Changing a nanobody against a bacterial OmpA-like domain

The target is a bacterial OmpA-like domain-containing protein: MYGIYFDTGQSVIKPESEAAMSEIAKLLKKEAGMKVNVVGHTDNVGGIDSNMKLSQARADAVVQALVGKYGIGANRLKAYGVGPLAPVASNDTEEGKAKNRRVELVKQ

The starting binder is a nanobody, numbered sequentially rather than by an antibody scheme: QVQLVETGGGLVQPGGSLRLSCTASGFTFIIELATWYRQAPGKQRELVAVIVDAIGLRNYTDSVRGRFTISRDNTKNMVYLQMNSLKPEDTAVYYCNVNHTDSWGQGTQVTVSS

Folding the sequences together gives this model.
């Protein structure tokens, strides 16, 4: 499972996540039959409607990058945005919020 | 257009249970993500639960974790919310949503009062 990270309110993939994106693309090319779910998340800052849309936009951005930049077939990728309900770290600290502002790839 | 109909609300005493149902209709689609929200008088709508079966995800806001269970029936385009150990704080109009649609139903009123 790989994590791709975002700044607050942003759906632009951070530069420090490009190495992870490249490794994900290599894995998907090596395992030609592998399909993945791309799951977008937010921290708990902001309104719920905006966070649901933002989490979907983050997942979509990762799919678009894998398809466009790395040539992965779109039929191998499914994007979901789940808002702030699945944190991996505490939303009480900025460090934890930064970890929650993420997209995760989960093998189908 | 997508149409959402919530049912199953009612008046219950603290500690009671209710099962809410959500029917989605209006065109052919697969429910890939479903949510329940609630809105108490004078408060903003809050997200209560989310389910994405394809990734085994069921999760809840902290105030209902352990008491509420979201589920769905793929054969009937139905989404459910089982609410146990109800508290007065759970009093609200409950709404479902599917696939991030902009359409909303009328909701179903849940009132928890002694």

All structures and binding effects here come from computation, not measurement.

What is the call on changing the binder with E32H and L33G: keep, cut, or indifferent? Cut; predicted binding worsens sharply. In the starting design, Glu32 in the binder's CDR1 loop forms a salt bridge with target Lys78, while its neighbor Leu33 only grazes target Gly81 and Val82. The variant cannot be placed reliably on the target. Losing the negative charge may matter, as may loosening the loop with glycine, but the paired changes hide their separate effects.

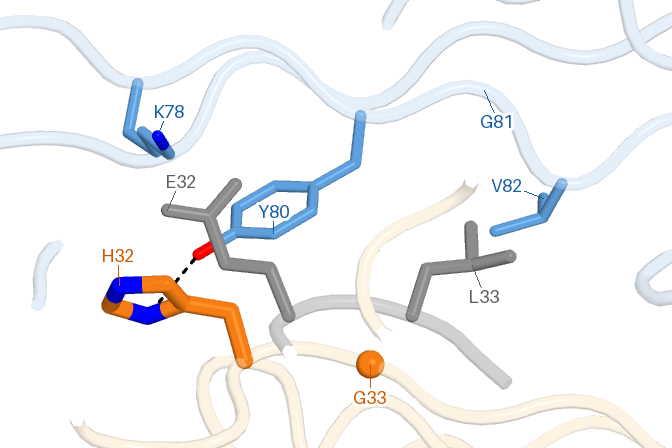
E32H and L33G near target Lys78, Tyr80, Gly81 and Val82, with old side chains in gray, new ones in orange and target residues in blue. Throughout, dashed lines are the polar contacts of just the one model drawn; the text follows the consensus of the predictions, so the two can differ.

Which binds more tightly, the T101S variant or the running best? Neither; they look equivalent in the prediction. Binder position 101, in CDR3, makes no lasting contact with the target as threonine or serine, so removing a methyl group there apparently matters little. The starting design remains the running best.

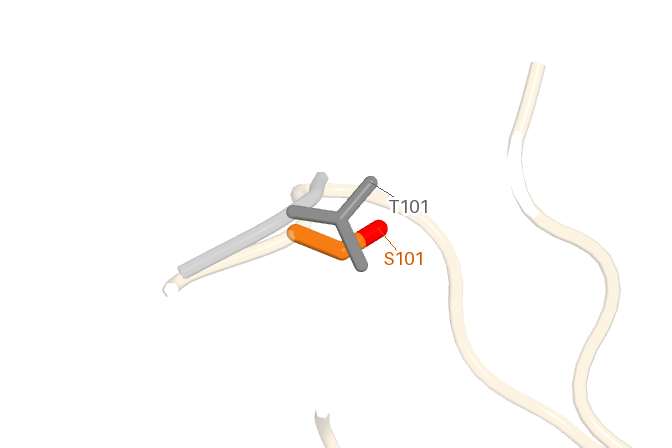
T101S, with no target residue close enough to be drawn.

How does predicted affinity respond to N59D with H100S? It falls, and the pair is dropped. The binder's Asn59, in CDR2, rests against target Leu85 and hydrogen bonds to its backbone. His100, in CDR3, lies against target Met52 and hydrogen bonds to the backbone of Gly81. The variant has no dependable bound model. A charge beside a leucine and a shorter side chain beside a methionine are both plausible costs.

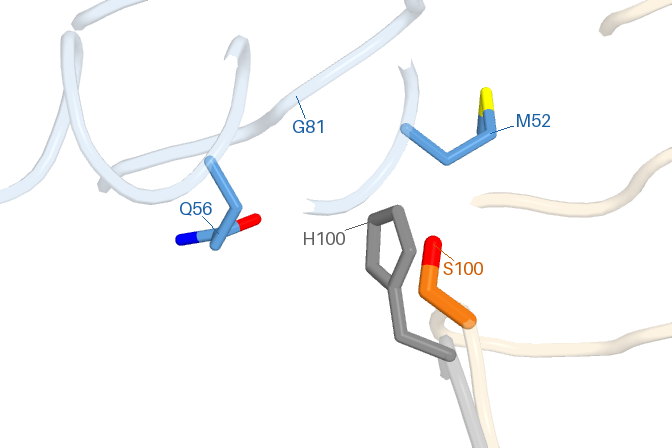
H100S near target Met52, Gln56 and Gly81.

Could L33F with L57T cost the binder some of its grip? Yes, the predicted grip loosens greatly, so the starting design stays. Binder Leu33 only brushes the target, whereas Leu57 in CDR2 sits against target Val82. Threonine would offer that valine less nonpolar surface, and phenylalanine might crowd position 33, but with no trustworthy placement of the variant these remain guesses.

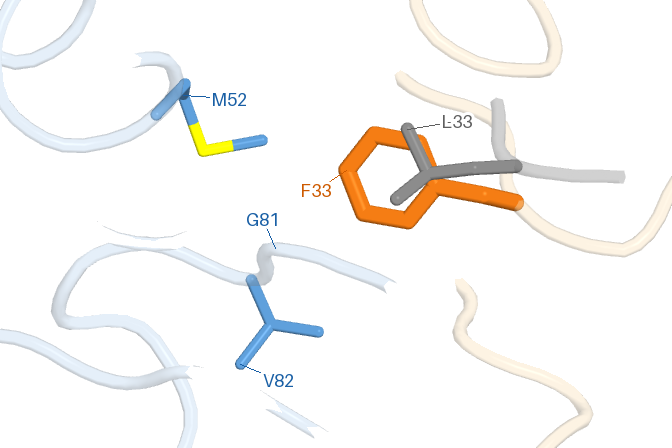
L33F near target Met52, Gly81 and Val82.

What happens to binding with L57F and N59F together? It is predicted to go up, and this variant becomes the running best. Binder Phe57 keeps the contact with target Val82 and also reaches Leu85. Binder Phe59 gives up the backbone hydrogen bond but still leans on that leucine. Two aromatic rings seem to suit this hydrophobic target loop, though this round cannot divide the credit.

Other contacts shift as well. Binder Leu33 meets target Met52, binder Ala54 meets target Tyr80, and the framework's Tyr37 trades its contact with target Ile48 for a hydrogen bond to Asp49.

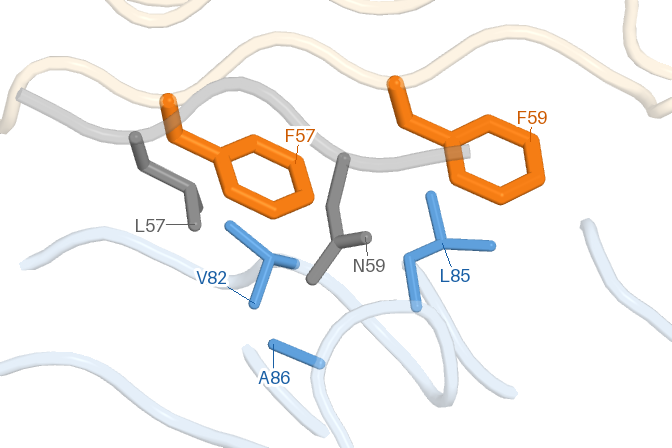
L57F and N59F near target Val82, Leu85 and Ala86.

Would swapping the running best for a variant with F57Y and H100F improve our hit? No, it is a large predicted setback, and we keep what we have. Tyrosine adds a hydroxyl to the binder ring that covers target Val82 and Leu85. Phenylalanine lacks the polar ring atoms of binder His100, which now hydrogen bonds to target Gln56 as well as the Gly81 backbone. Either mismatch could be responsible, and no convincing complex emerges to tell us which.

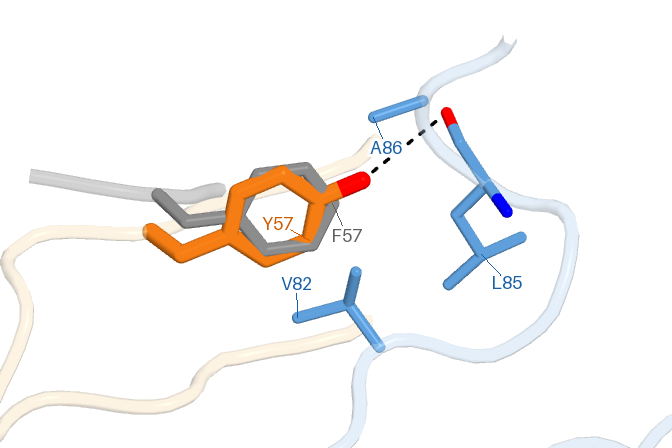
F57Y near target Val82, Leu85 and Ala86.

Keep, cut, or indifferent: where does F29S land? Indifferent; predicted binding is flat, and the change is not carried forward. Neither phenylalanine nor serine at this CDR1 position holds a steady contact with the target, which probably explains the tolerance. A salt bridge between binder Arg45 and target Asp49 disappears at no evident cost.

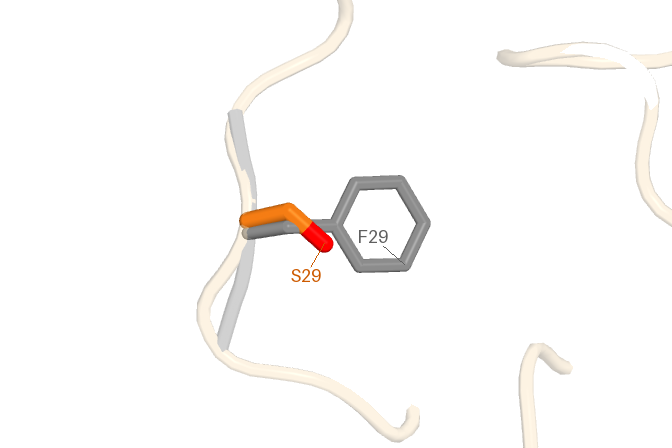
F29S, with no target residue near enough to appear.

Between the H100T variant and the running best, which holds the target more tightly? Neither; the predictions are about level, so His100 stays. Binder Thr100 loses the hydrogen bonds to target Gln56 and Gly81, but it still touches Met52 and now reaches Lys53. The salt bridge from binder Arg45 to target Asp49 is again absent. The histidine's hydrogen bonds thus look replaceable, perhaps because the new packing makes up for them.

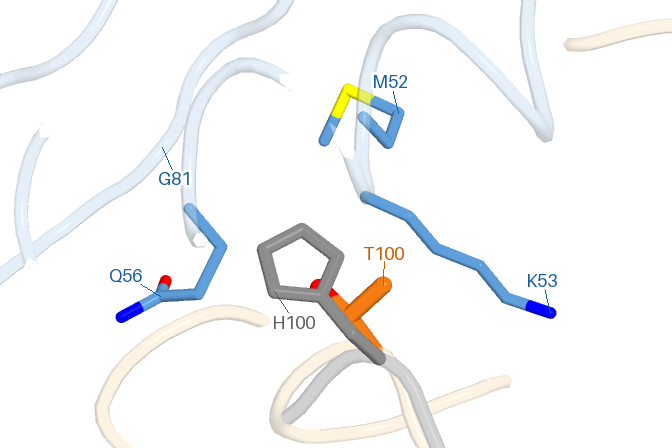
H100T near target Met52, Lys53, Gln56 and Gly81.

What do F57Y and H100E do to predicted affinity? It falls steeply, and both are discarded. Binder Phe57 had covered target Val82 and Leu85, and binder His100 had engaged target Met52, Gln56 and Gly81. The variant settles into no reliable arrangement. Both rounds with F57Y have gone badly, which casts suspicion on the hydroxyl, but each also changed position 100, and a glutamate against target Met52 could be costly by itself.

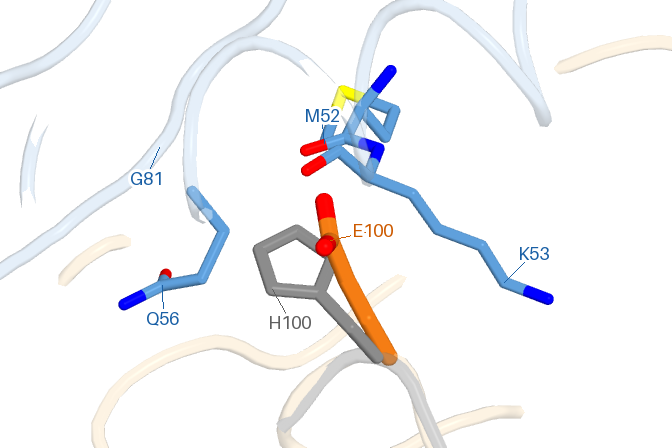
H100E near target Met52, Lys53, Gln56 and Gly81, with the variant laid onto the earlier design's pose.

Could I55L with T101S weaken the binder's hold? No, the predicted hold tightens, and both changes enter the running best. In CDR2, binder Leu55 lies against the same target strand residues as isoleucine did: Asn37, Val39 and Tyr80. Binder Ser101 still has no steady partner. Leucine's different branching might fit a little better, but the contacts do not explain the gain.

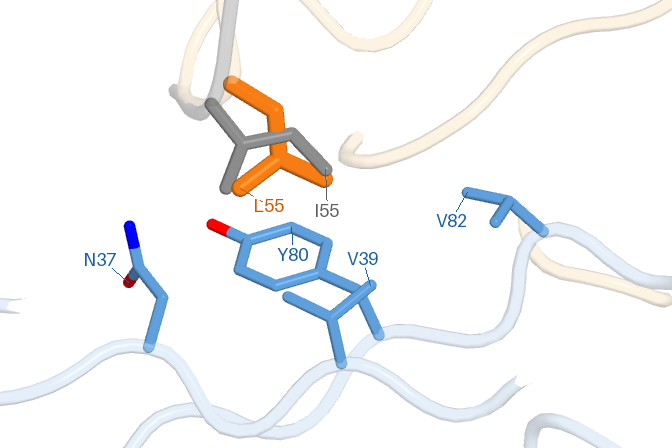
I55L near target Asn37, Val39, Tyr80 and Val82.

What becomes of binding in the L55M variant? It is expected to go down, so Leu55 stays. Binder Met55 still touches target Val39 and Tyr80 but loses Asn37, and binder Ala54 comes away from target Tyr80. A branched side chain may fill this spot on the strands better than a slender, flexible one.

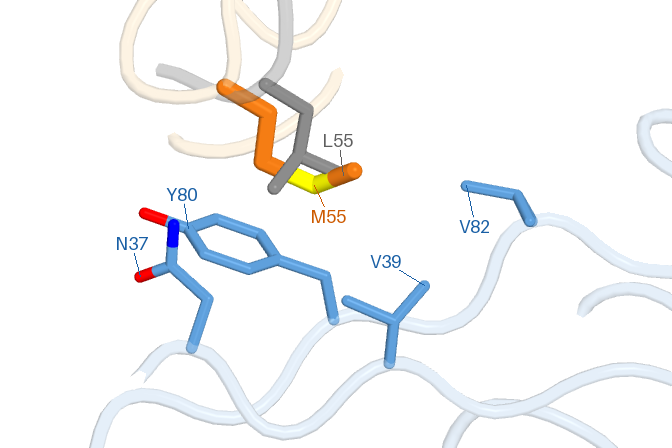
L55M near target Asn37, Val39, Tyr80 and Val82.

Would trading the running best for the F59N variant give us a better hit? No, the prediction is a major setback, and Phe59 is retained. The binder's original asparagine regains its hydrogen bond to the backbone of target Leu85 but does not replace the ring's packing there. Binder Leu33 and Ala54 also lose target Met52 and Tyr80, respectively, while binder Tyr37 and Phe57 pick up target Ile48 and Ala86. Since this change comes alone, it suggests that covering the leucine is worth more than bonding to its backbone.

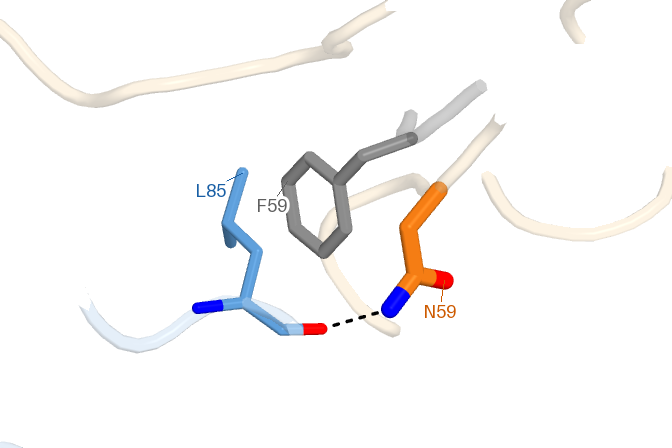
F59N beside target Leu85.

What is the verdict on F57L with N59 restored through F59N: keep, cut, or indifferent? Cut; computed binding worsens. Binder Leu57 touches target Val82 without reaching Leu85, although binder Asn59 does rest on that leucine. Packing from binder Glu32, Leu33 and Ala54 is lost, while Tyr37 and His100 gain some. The aromatic pair again looks preferable. Reverting both positions costs less than reverting 59 alone, so their effects may not simply add.

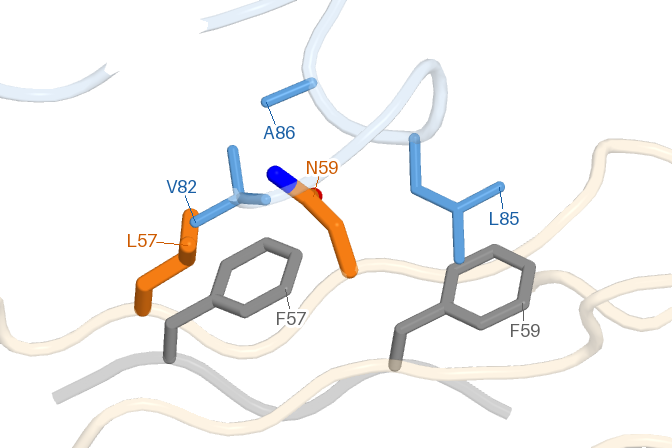
F57L and F59N near target Val82, Leu85 and Ala86.

Set the V50M variant beside the running best: which binds more tightly? The V50M variant does in the prediction, and it takes over as the running best. In the binder's CDR2, Val50 touched only target Leu85, whereas the longer Met50 spans target Met52, Val82 and Leu85. It probably fills a hydrophobic space between the target's helix and loop. The framework joins in, with binder Tyr37 meeting target Ile48 and binder Leu47 meeting target Met52, which binder Leu33 no longer touches.

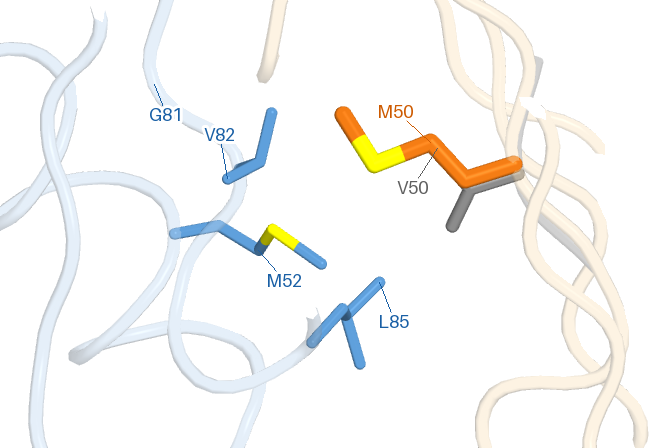
V50M near target Met52, Gly81, Val82 and Leu85.

Where does L55I take predicted affinity? It holds steady, and the running best keeps its leucine. Either side chain at binder position 55 lies against target Asn37, Val39 and Tyr80, so both branched shapes appear acceptable. This leaves the earlier gain from I55L with T101S unassigned, since neither position makes a clear difference when changed alone, albeit in other backgrounds.

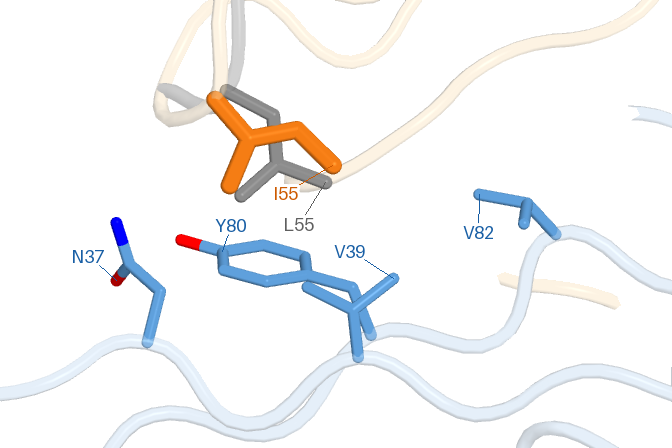
L55I near target Asn37, Val39, Tyr80 and Val82.

Might L33Y with L55I cost the binder some grip? Yes, the modelled grip loosens, and the pair is set aside. Binder Leu33 only skims target Gln56, Tyr80 and Gly81, while the new tyrosine presses against Tyr80 and hydrogen bonds to Gln56 and the Gly81 backbone. However, binder Glu32, Tyr37 and Leu47 lose their packing against target Lys78, Ile48 and Met52, respectively. L55I preserves its contacts and was neutral alone, so the tyrosine is the likelier cause, perhaps making its own contacts at the expense of the wider fit.

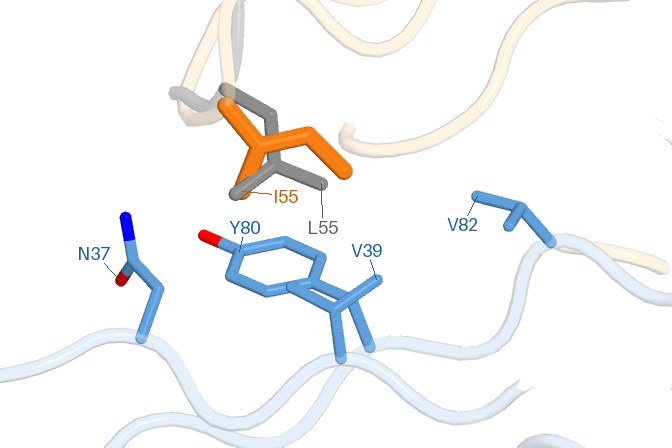
L55I, made here alongside L33Y, near target Asn37, Val39, Tyr80 and Val82.

How does binding fare with A54N and H100F? It is predicted to drop a long way, and neither change is kept. Binder Asn54, in CDR2, replaces alanine's packing against target Tyr80 with a hydrogen bond. Binder Phe100 keeps target Met52 but loses Gln56 and the bond to the Gly81 backbone. The framework contacts with target Ile48 and Met52 go too, as does a salt bridge from binder Asp102 to target Lys53. The larger ring may unsettle the fit along the helix, though H100F has only appeared with a second change.

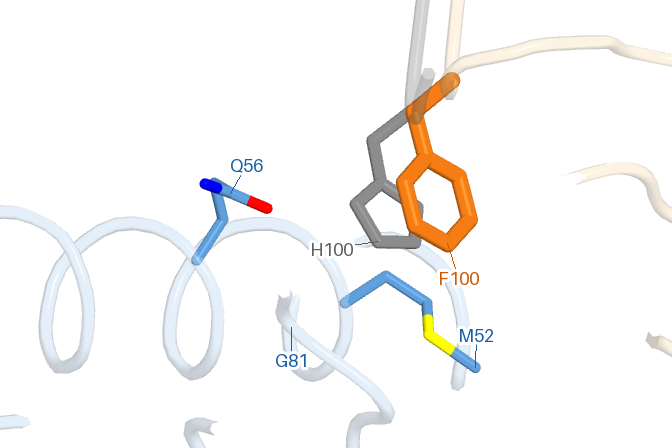
H100F near target Met52, Gln56 and Gly81.

Would our hit improve if we moved to L33F with D102N? No, it is a predicted setback, and the running best stands. Binder Phe33 turns a glancing touch into packing against target Tyr80. In CDR3, binder Asn102 reduces the salt bridge with target Lys53 to a hydrogen bond. Binder Phe57 gains target Ala86, while binder Leu47 loses target Met52. The missing charge, the added bulk or both could be responsible.

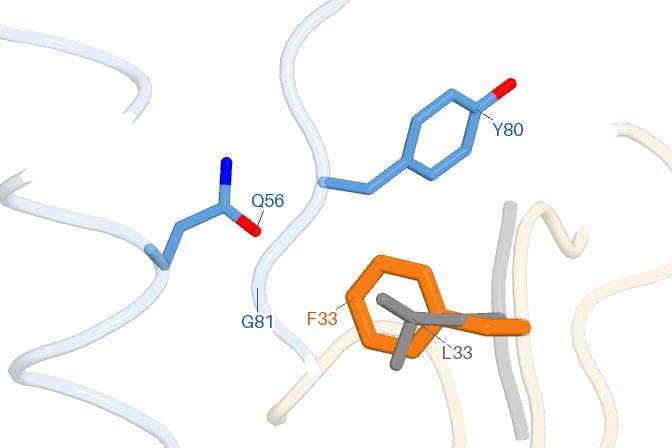
L33F near target Gln56, Tyr80 and Gly81.

How would you call E32Y with M50L: keep, cut, or indifferent? Cut; predicted binding is much worse. Binder Tyr32 lies against target Lys78 and Tyr80 but cannot form glutamate's salt bridge. Binder Leu50 retains target Met52 and Leu85 but falls short of Val82. The framework contacts with target Ile48 and Met52 vanish, although binder Phe57 gains target Ala86. Lost charge and lost reach are both reasonable explanations, and this round does not separate them.

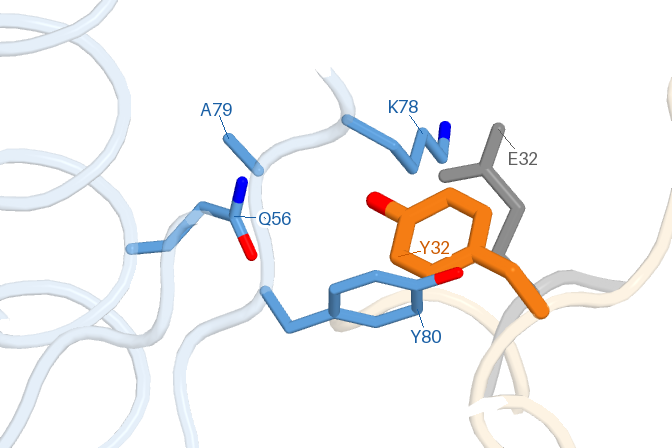
E32Y near target Gln56, Lys78, Ala79 and Tyr80.

The best design overall carries V50M, I55L, L57F, N59F and T101S. It is predicted to bind far better than the start, and its interface is modelled with confidence.

Its sequence is: QVQLVETGGGLVQPGGSLRLSCTASGFTFIIELATWYRQAPGKQRELVAMIVDALGFRFYTDSVRGRFTISRDNTKNMVYLQMNSLKPEDTAVYYCNVNHSDSWGQGTQVTVSS

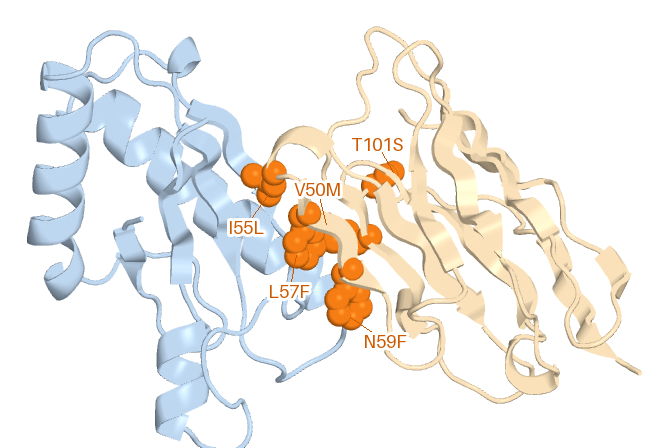
The whole final complex, with the target in pale blue, the binder in pale orange and the side chains that differ from the start as orange spheres.

Against this target, the predictions favor generous hydrophobic cover for its Met52, Val82 and Leu85. The clearest evidence supports methionine at binder position 50 and phenylalanine at 59, accompanied by Phe57, with the framework's Tyr37 and Leu47 resting on the target helix. Over the target's strands, binder position 55 does well with leucine or isoleucine and less well with methionine, while the binder's compact Val52 and Ala54 meet target Tyr80.

Around that core, the favored design pairs binder Glu32 with target Lys78 and binder Asp102 with target Lys53, though neither charge is tested alone. Binder position 100 accepts histidine or threonine, and positions 29 and 101 tolerate serine. The predictions argue against trading the ring at binder position 59 for a hydrogen bond. More tentatively, since these come only in paired changes, they disfavor removing either acidic side chain, or giving the binder glycine or an aromatic at 33, asparagine at 54, a hydroxyl at 57, or phenylalanine, glutamate or serine at 100.